Biochemist: A histidine on a loop stands out in this otherwise helical site. The target is a histidine-containing phosphotransfer protein from Apioideae, and the binder is a nanobody.

Target sequence: MEAMNQLQQQYVDYLSSLYREGLLEKQFLNIQKLQDENHPQFVREVLTLYFDDSERLLHTLDTALNQTDVDYAQVHHSALDIYESSLSFGTQRVQNVCVTFRSCYYAKDLDGCLRCLQQLKDEYYLVKGKLQTLLTLEQQIVAAGGSMPIVE

Starting nanobody: EVQLVESGGGLVQAGDSLRLSCTASGRTSNLFVKAWFRQAPGKEREFVSVILGEGIMTDYADSVRGRFSISADSAKNTVYLQMNSLKPEDTAVYYCAVSRDLEFYTDIRTDEPDHWGQGTQVTVSS

Modelled complex:
């Protein structure tokens, strides 16, 4: 049906724009390839884990950096966990902020850390919103009886 | 660093049940994939069960399907293996394994986990 083709084209265009804008990088494709008929909700389920875990870690970072005596070991551990998670999910802009953030907390530069934390939140919530839209498009295609196009 | 401690092994009779636990400590965020393997004397270590998150996706070796059940409690950083209707063939050292790499879930038989536990002995007598 023409409506199905329009949904699939909308999905392809949207996901391509996320790659072009540097919000996602090719590791995300590897996650999509793990979804099959035995695991038909794989991408949705692992993104839920990513969102929940990332938001817990962002809260931990915020709490740690706003204490009178900053626990830079906790900052290091939580930031490293966010970084490694962003590598696993291919959230490239989040990865890039984590690299800058590392310089700040190694130097114990509190003002730099607070700026990087705000940037990290901004980039994380931007890509979260984009990924939630991508999941909505996927559900619309599946509900219409279509298969997911591959975007490389 | 991550440390994994298994517990709950022991000596039981055929038909009995056991529940294994594995608790992670240290840097435990993002350990999305948790698994159990086992190694009987003179045999290679073999896959038993794997879980993603808190149980949305699970898989089992054919030899244990229907008898064993994997579960996880992320708040306690703990993965469990409920082993029912135990057979002498289930005798082995049971290892837990964890990974931050999602591909470990789908490539469980060929990939290495990020961390292994030290193992707990399960012995099932006839």
């Amino acid at each position: 049906m023409e409506a199905m083709n329009q949904l699939q084209q909308q999905y392809v265009d949207y996901l391509s724009s996320l790659y072009r804008e540097g919000l996602l990088e090719k590791q995300f494709l590897n996650i999509q390839k793990l979804q099959d008929e035995n695991h038909p909700q794989f991408v949705r389920e692992v993104l839920t884990l990513y969102f929940d875990d990332s938001e817990r870690l962002l809260h931990t970072l915020d709490t740690a950096l706003n204490q009178t005596d900053v626990d830079y070991a906790q900052v290091h551990h939580s930031a490293l966990d966010i970084y490694e998670s962003s590598l696993s999910f291919g959230t490239q802009r989040v990865q890039n902020v984590c690299v800058t953030f590392r310089s700040c907390y190694y130097a114990k530069d509190l003002d730099g850390c607070l700026r990087c934390l705000q940037q990290l939140k901004d980039e994380y919530y931007l890509v979260k919103g984009k990924l939630q839209t991508l999941l909505t498009l996927e559900q619309q295609i599946v509900a219409a009886g279509g298969s997911m196009p591959i975007v490389e | 660093e991550v440390q994994l401690v298994e517990s709950g092994g022991g000596l039981v009779q055929a038909g009995d049940s056991l529940r294994l636990s594995c608790t992670a400590s240290g840097r435990t965020s993002n350990l999305f994939v948790k698994a159990w393997f086992r190694q009987a004397p003179g045999k290679e270590r073999e896959f038993v069960s794997v879980i993603l998150g808190e149980g949305i996706m699970t898989d089992y070796a054919d030899s244990v399907r229907g008898r064993f059940s994997i579960s996880a409690d992320s708040a306690k950083n703990t993965v469990y293996l409920q082993m029912n209707s135990l057979k002498p063939e289930d005798t082995a050292v049971y290892y837990c394994a964890v990974s931050r790499d999602l591909e470990f879930y789908t490539d469980i038989r060929t990939d290495e986990p990020d961390h292994w536990g030290q193992g707990t002995q399960v012995t099932v007598s006839s």

How do they meet?

Structural biologist: The structures and binding effects here all come from computation, so none should be taken as an experimental result. Numbering runs sequentially along each chain, without an antibody scheme. Of the nanobody's binding loops, CDR1 reaches the target's acidic D81 and E84, as well as L49 and F89. CDR2 lies around target F42, and CDR3 meets target L34, V46 and F89. Each design is compared with the baseline, the best one so far.

Biochemist: What does the replacement T106S do in CDR3?

Structural biologist: Predicted affinity is about the same, so the baseline stays. Binder T106 rests against target L34, while serine, a methyl group smaller, only grazes it. That contact appears to contribute little.

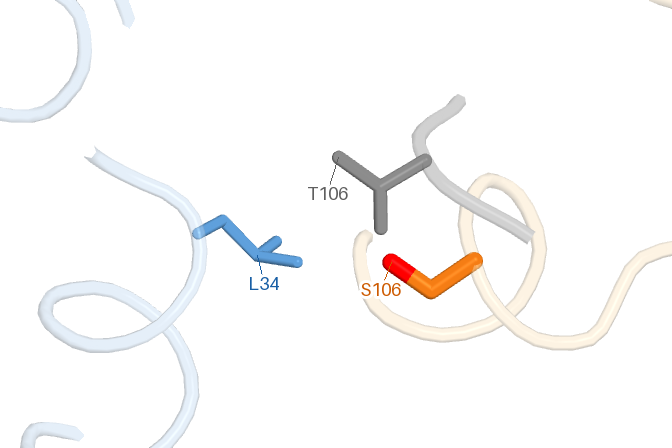
T106S beside target L34, with the old side chain gray, the new one orange and target residues blue. Throughout, dashed lines are the polar contacts of just the one model drawn; the text counts only contacts that most of the models share.

Biochemist: And S29H, in CDR1?

Structural biologist: It ranks level with the baseline and is not kept. Serine hydrogen-bonds to target D81, whereas histidine bonds to target D53 and lies against L57 and D81. Nearby, binder N30 trades its bond to the target's D81 backbone for one to S85. The exchange of polar partners seems roughly even.

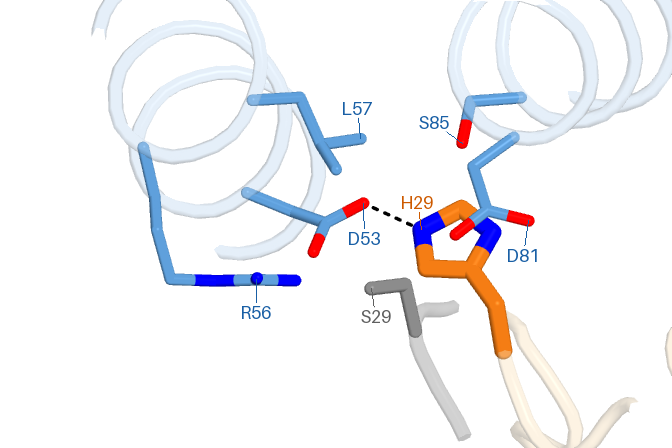
S29H with target D53, R56, L57, D81 and S85.

Biochemist: What about R100Q with L102F, both in CDR3?

Structural biologist: Predicted affinity decreases. Binder R100 only brushes target E84 and S88, and glutamine finds no lasting contact. Phenylalanine at 102 keeps leucine's packing against target V46 and F89 and adds F42, so the contacts offer no clear explanation. The ring's bulk or the lost positive charge could be responsible.

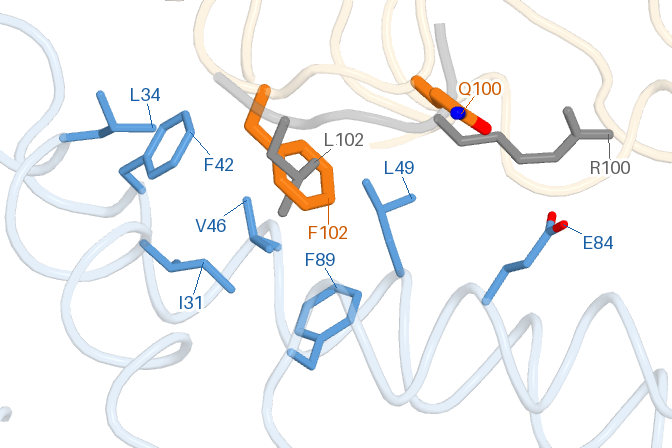
L102F and R100Q with target residues including F42, V46, E84 and F89.

Biochemist: How does L52P fare in CDR2?

Structural biologist: Predicted affinity falls sharply. Leucine sits against target F42 and L49, but with proline the nanobody cannot be placed reliably on the target. Proline restricts the backbone and removes an amide hydrogen, so it may distort the start of CDR2.

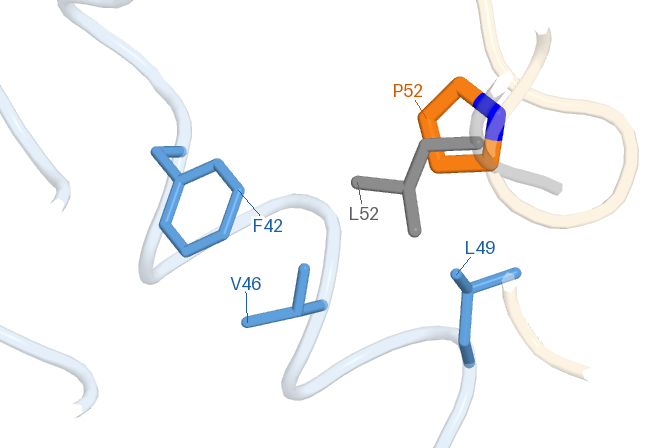
L52P with target F42, V46 and L49.

Biochemist: And L102G, in CDR3?

Structural biologist: That design ranks far lower. No dependable binding arrangement emerges, so its contacts are unknown. Glycine has no side chain to take leucine's place against target V46 and F89, and it probably both removes a hydrophobic anchor and loosens the loop.

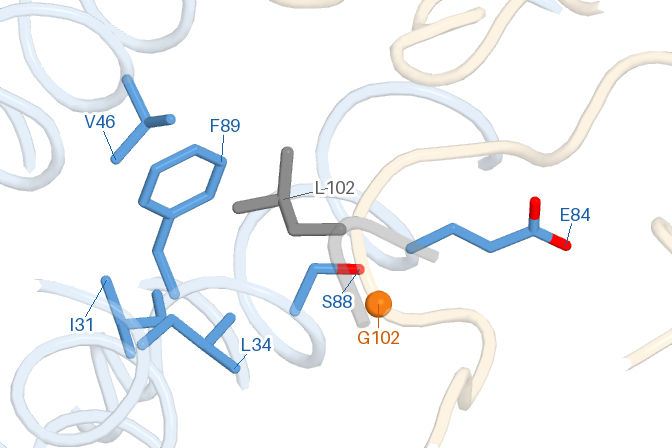
L102G laid onto the earlier design's pose, with target I31, L34, V46, E84, S88 and F89.

Biochemist: Suppose I56L in CDR2 comes with R100L in CDR3.

Structural biologist: Predicted affinity hardly moves, and the starting nanobody remains the baseline. Leucine at 56 loses isoleucine's contact with target E45. Leucine at 100 skims target E84 and S88, much as arginine does. Neither the E45 contact nor the arginine's charge looks essential here.

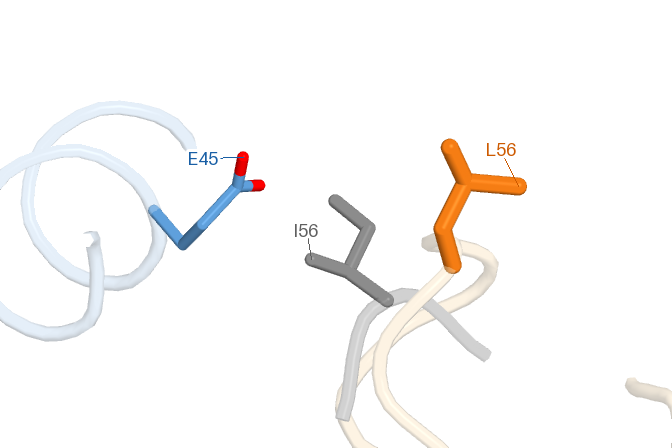
I56L beside target E45.

Biochemist: What happens with E103L and F104W, neighbors in CDR3?

Structural biologist: Predicted affinity increases, and this becomes the baseline. Glutamate at 103 lies against target L34, while leucine lies against the target's N30. Neither aromatic residue at 104 holds a steady contact. Elsewhere, the backbone of binder L102 gains a hydrogen bond to target S88, binder I56 meets target F42, and binder R100 meets target E84. Binder L52 and Y105 lose target L49 and H39, respectively. The loops may settle more favorably, but neither replacement can take the credit alone.

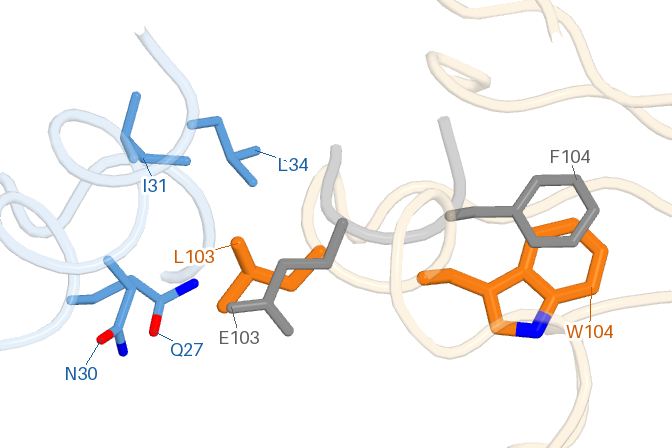
E103L and F104W with target Q27, N30, I31 and L34.

Biochemist: On that baseline, what do R27L in CDR1 and L52V in CDR2 do?

Structural biologist: They leave predicted affinity essentially unchanged and are not carried forward. Binder R27 forms salt bridges with target D81 and E84 and lies along H77 and L80, all of which leucine gives up. Valine at 52 loses target F42 and only grazes V46. New contacts may compensate, including a salt bridge from binder R100 to target D53 and packing of binder M57 against target L34.

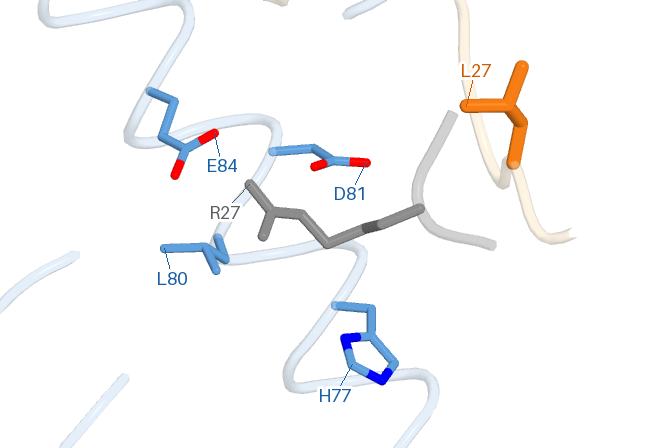
R27L with target H77, L80, D81 and E84.

Biochemist: How about N30S together with F32G, in the binder's CDR1?

Structural biologist: Predicted affinity is lower. Binder N30 hydrogen-bonds to target D53 and the backbone of D81, whereas this serine scarcely reaches L49 and D53. Glycine at 32 gives up the ring's packing against target L49 and F89. Binder L31 moves onto that patch, apparently without making up the loss, and binder L102 loses its bond to target S88. This pair alone cannot show which replacement is responsible.

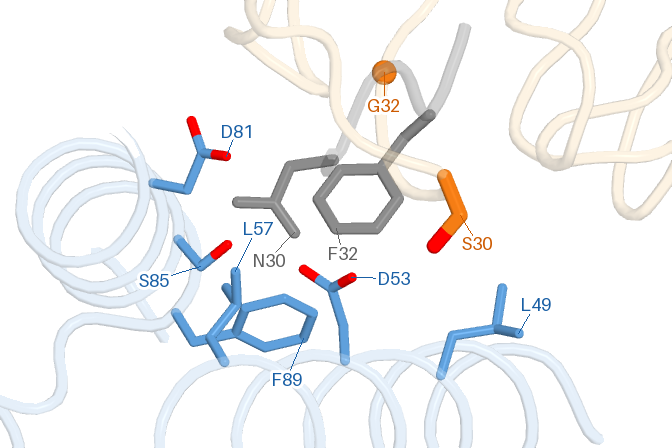
N30S and F32G with target L49, D53, L57, D81, S85 and F89.

Biochemist: What does L102P do in CDR3?

Structural biologist: The design ranks lower. Leucine touches target I31, V46 and F89, and its backbone hydrogen-bonds to S88. Proline retains only F89. Its short ring reaches less far and its nitrogen cannot donate a hydrogen bond, which could account for both kinds of loss.

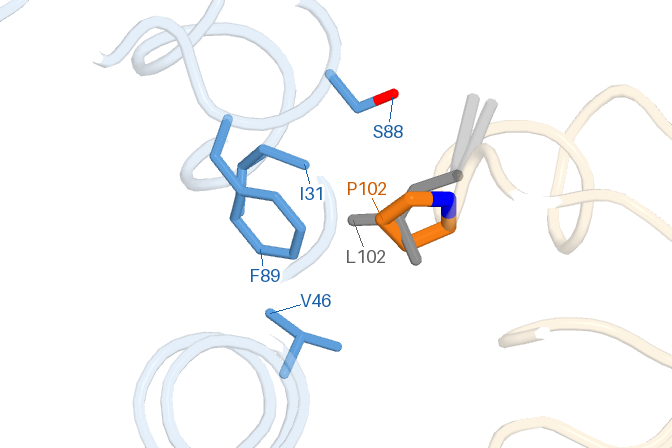
L102P with target I31, V46, S88 and F89.

Biochemist: And the binder's N30S by itself?

Structural biologist: Predicted affinity rises, so N30S joins E103L and F104W in the baseline. Serine gives up asparagine's bond to the target's D81 backbone, but bonds to target D53 through both backbone and side chain, and to S85 as well. Binder F32 also gains contact with D53. The smaller residue may let CDR1 fit more closely, outweighing the lost salt bridge from binder R100 to target E84 and the approach of binder D114 to that like-charged glutamate. This points to F32G as the likely liability in the earlier pair.

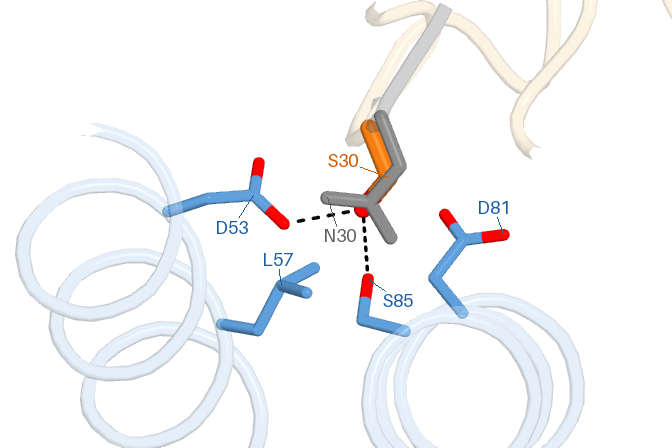
N30S with target D53, L57, D81 and S85.

Biochemist: With that serine in place, how does L102P fare?

Structural biologist: Predicted affinity is far lower. Proline again keeps target F89 while losing V46 and the backbone bond to S88. Binder I56 also comes away from target V46. Binder R100 regains its salt bridge with target E84, but that seems a poor substitute for what leucine provides.

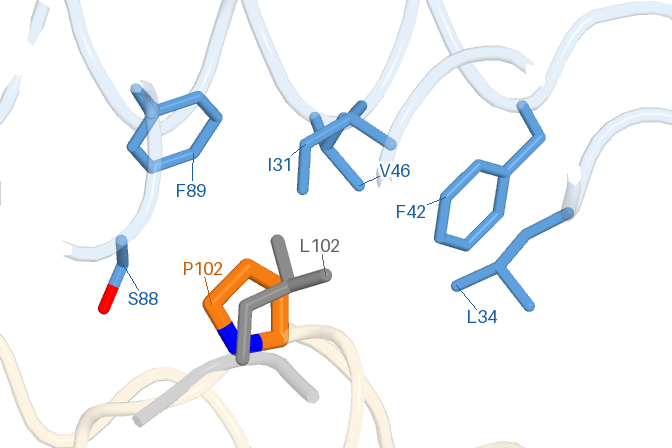
L102P with target I31, L34, F42, V46, S88 and F89.

Biochemist: What about M57R, in CDR2?

Structural biologist: Predicted affinity falls. Methionine lies against target F42 and H39, the loop histidine. Arginine keeps both and adds hydrogen bonds to H39 and the backbone of target L34, so the contacts do not explain the decline. Possibly they fail to repay the cost of drawing a charged group out of water.

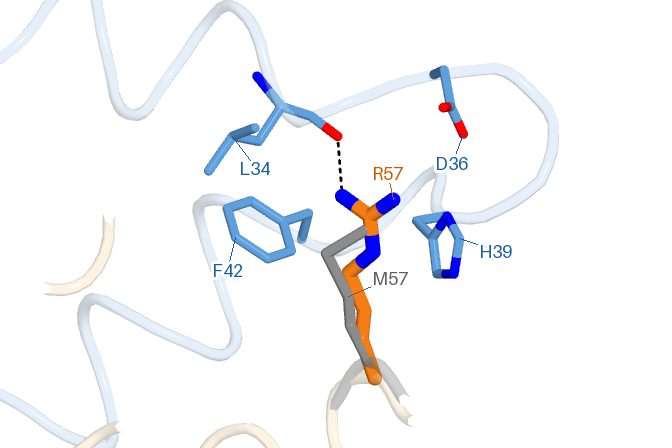
M57R with target L34, D36, H39 and F42.

Biochemist: And if M57R is paired with T106S?

Structural biologist: This ranks lower than the baseline too. Arginine still meets target H39, F42 and the L34 backbone, and here forms a salt bridge with D36. Serine at 106 loosens the contact with target L34. Since T106S alone is neutral in the starting nanobody, arginine is the likelier cause.

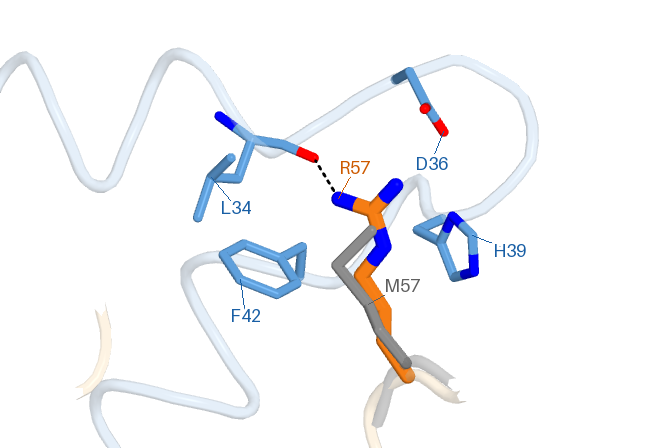
M57R, from the design that includes T106S, with target L34, D36, H39 and F42.

Biochemist: What comes of combining M57R with L102P?

Structural biologist: Predicted affinity decreases. Arginine forms a salt bridge with target E45 in place of methionine's packing against H39 and F42. Proline touches both target V46 and F89 this time, but still lacks the bond to S88. Binder L52 and I56 also lose target F42, suggesting that CDR2 covers the hydrophobic patch less well. Each replacement is also unfavorable alone.

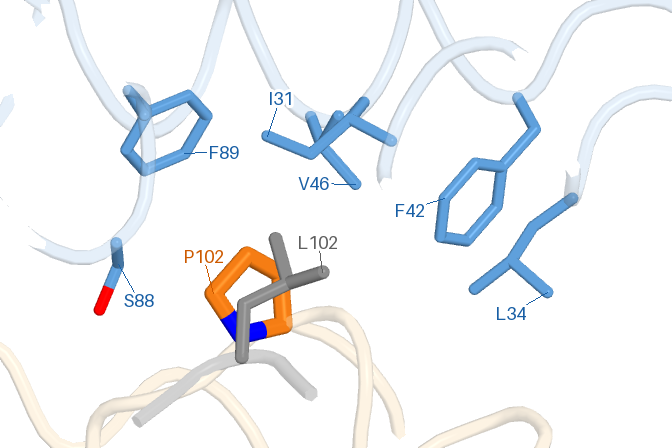
L102P, from the design that includes M57R, with target I31, L34, F42, V46, S88 and F89.

Biochemist: How does F32Y do in CDR1?

Structural biologist: Predicted affinity is lower. Phenylalanine rests against target L49 and D53, while tyrosine holds no stable contact. Binder S30 loses its hydrogen bonds to target D53, and binder L31 shifts onto target L49 and F89, as it does in the design with F32G. The added hydroxyl may fit poorly here and rearrange the loop.

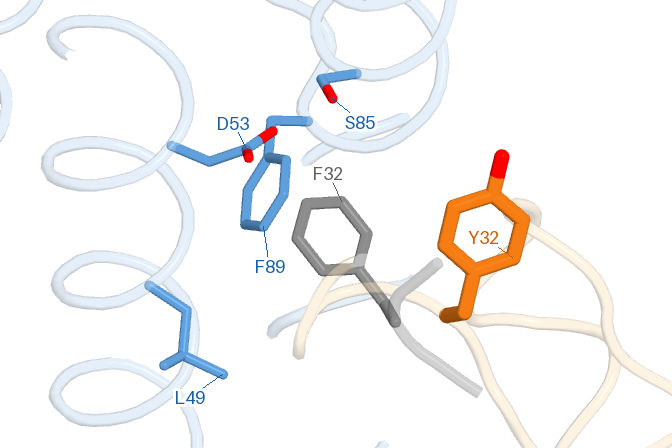
F32Y with target L49, D53, S85 and F89.

Biochemist: Which design is best overall?

Structural biologist: It is the one carrying N30S, E103L and F104W. It ranks far higher than the starting nanobody, and its interface is predicted with confidence.

Final nanobody: EVQLVESGGGLVQAGDSLRLSCTASGRTSSLFVKAWFRQAPGKEREFVSVILGEGIMTDYADSVRGRFSISADSAKNTVYLQMNSLKPEDTAVYYCAVSRDLLWYTDIRTDEPDHWGQGTQVTVSS

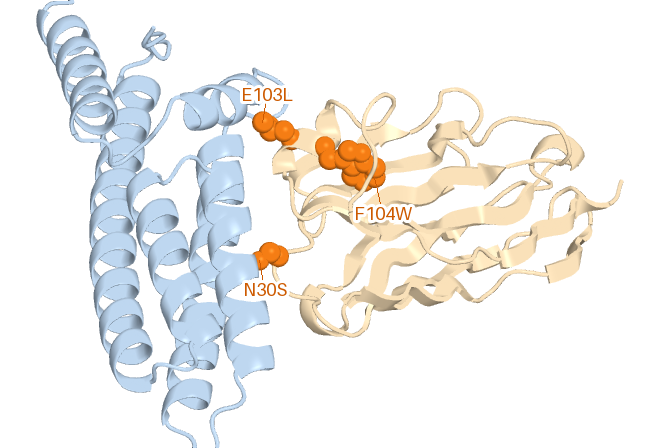
The whole final complex, with the target pale blue, the binder pale orange and the side chains that differ from the start as orange spheres.

Biochemist: So what does this target want from a binder?

Structural biologist: The predictions favor hydrophobic cover for target F42, V46, L49 and F89, with well-placed hydrogen bonds alongside. In CDR3, that means leucine at 102, packing against target V46 and F89 with its backbone bonded to S88. Binder L103 and W104 are favored as a pair. In CDR1, the preference is for a small hydroxyl side chain at 30, serine bonding to target D53 and S85, and for phenylalanine at 32 against target L49. In CDR2, the nonpolar L52, I56 and M57 gather around target F42.

Binder positions 27, 29, 56, 100 and 106 show some latitude, as does 52 for valine, though several of these are seen only in pairs. The predictions argue against proline at 52 or 102, glycine at 102, tyrosine and probably glycine at 32, and arginine at 57. Although the site is acidic, an extra salt bridge does not reliably raise predicted affinity, and preserving the hydrophobic packing appears to matter more.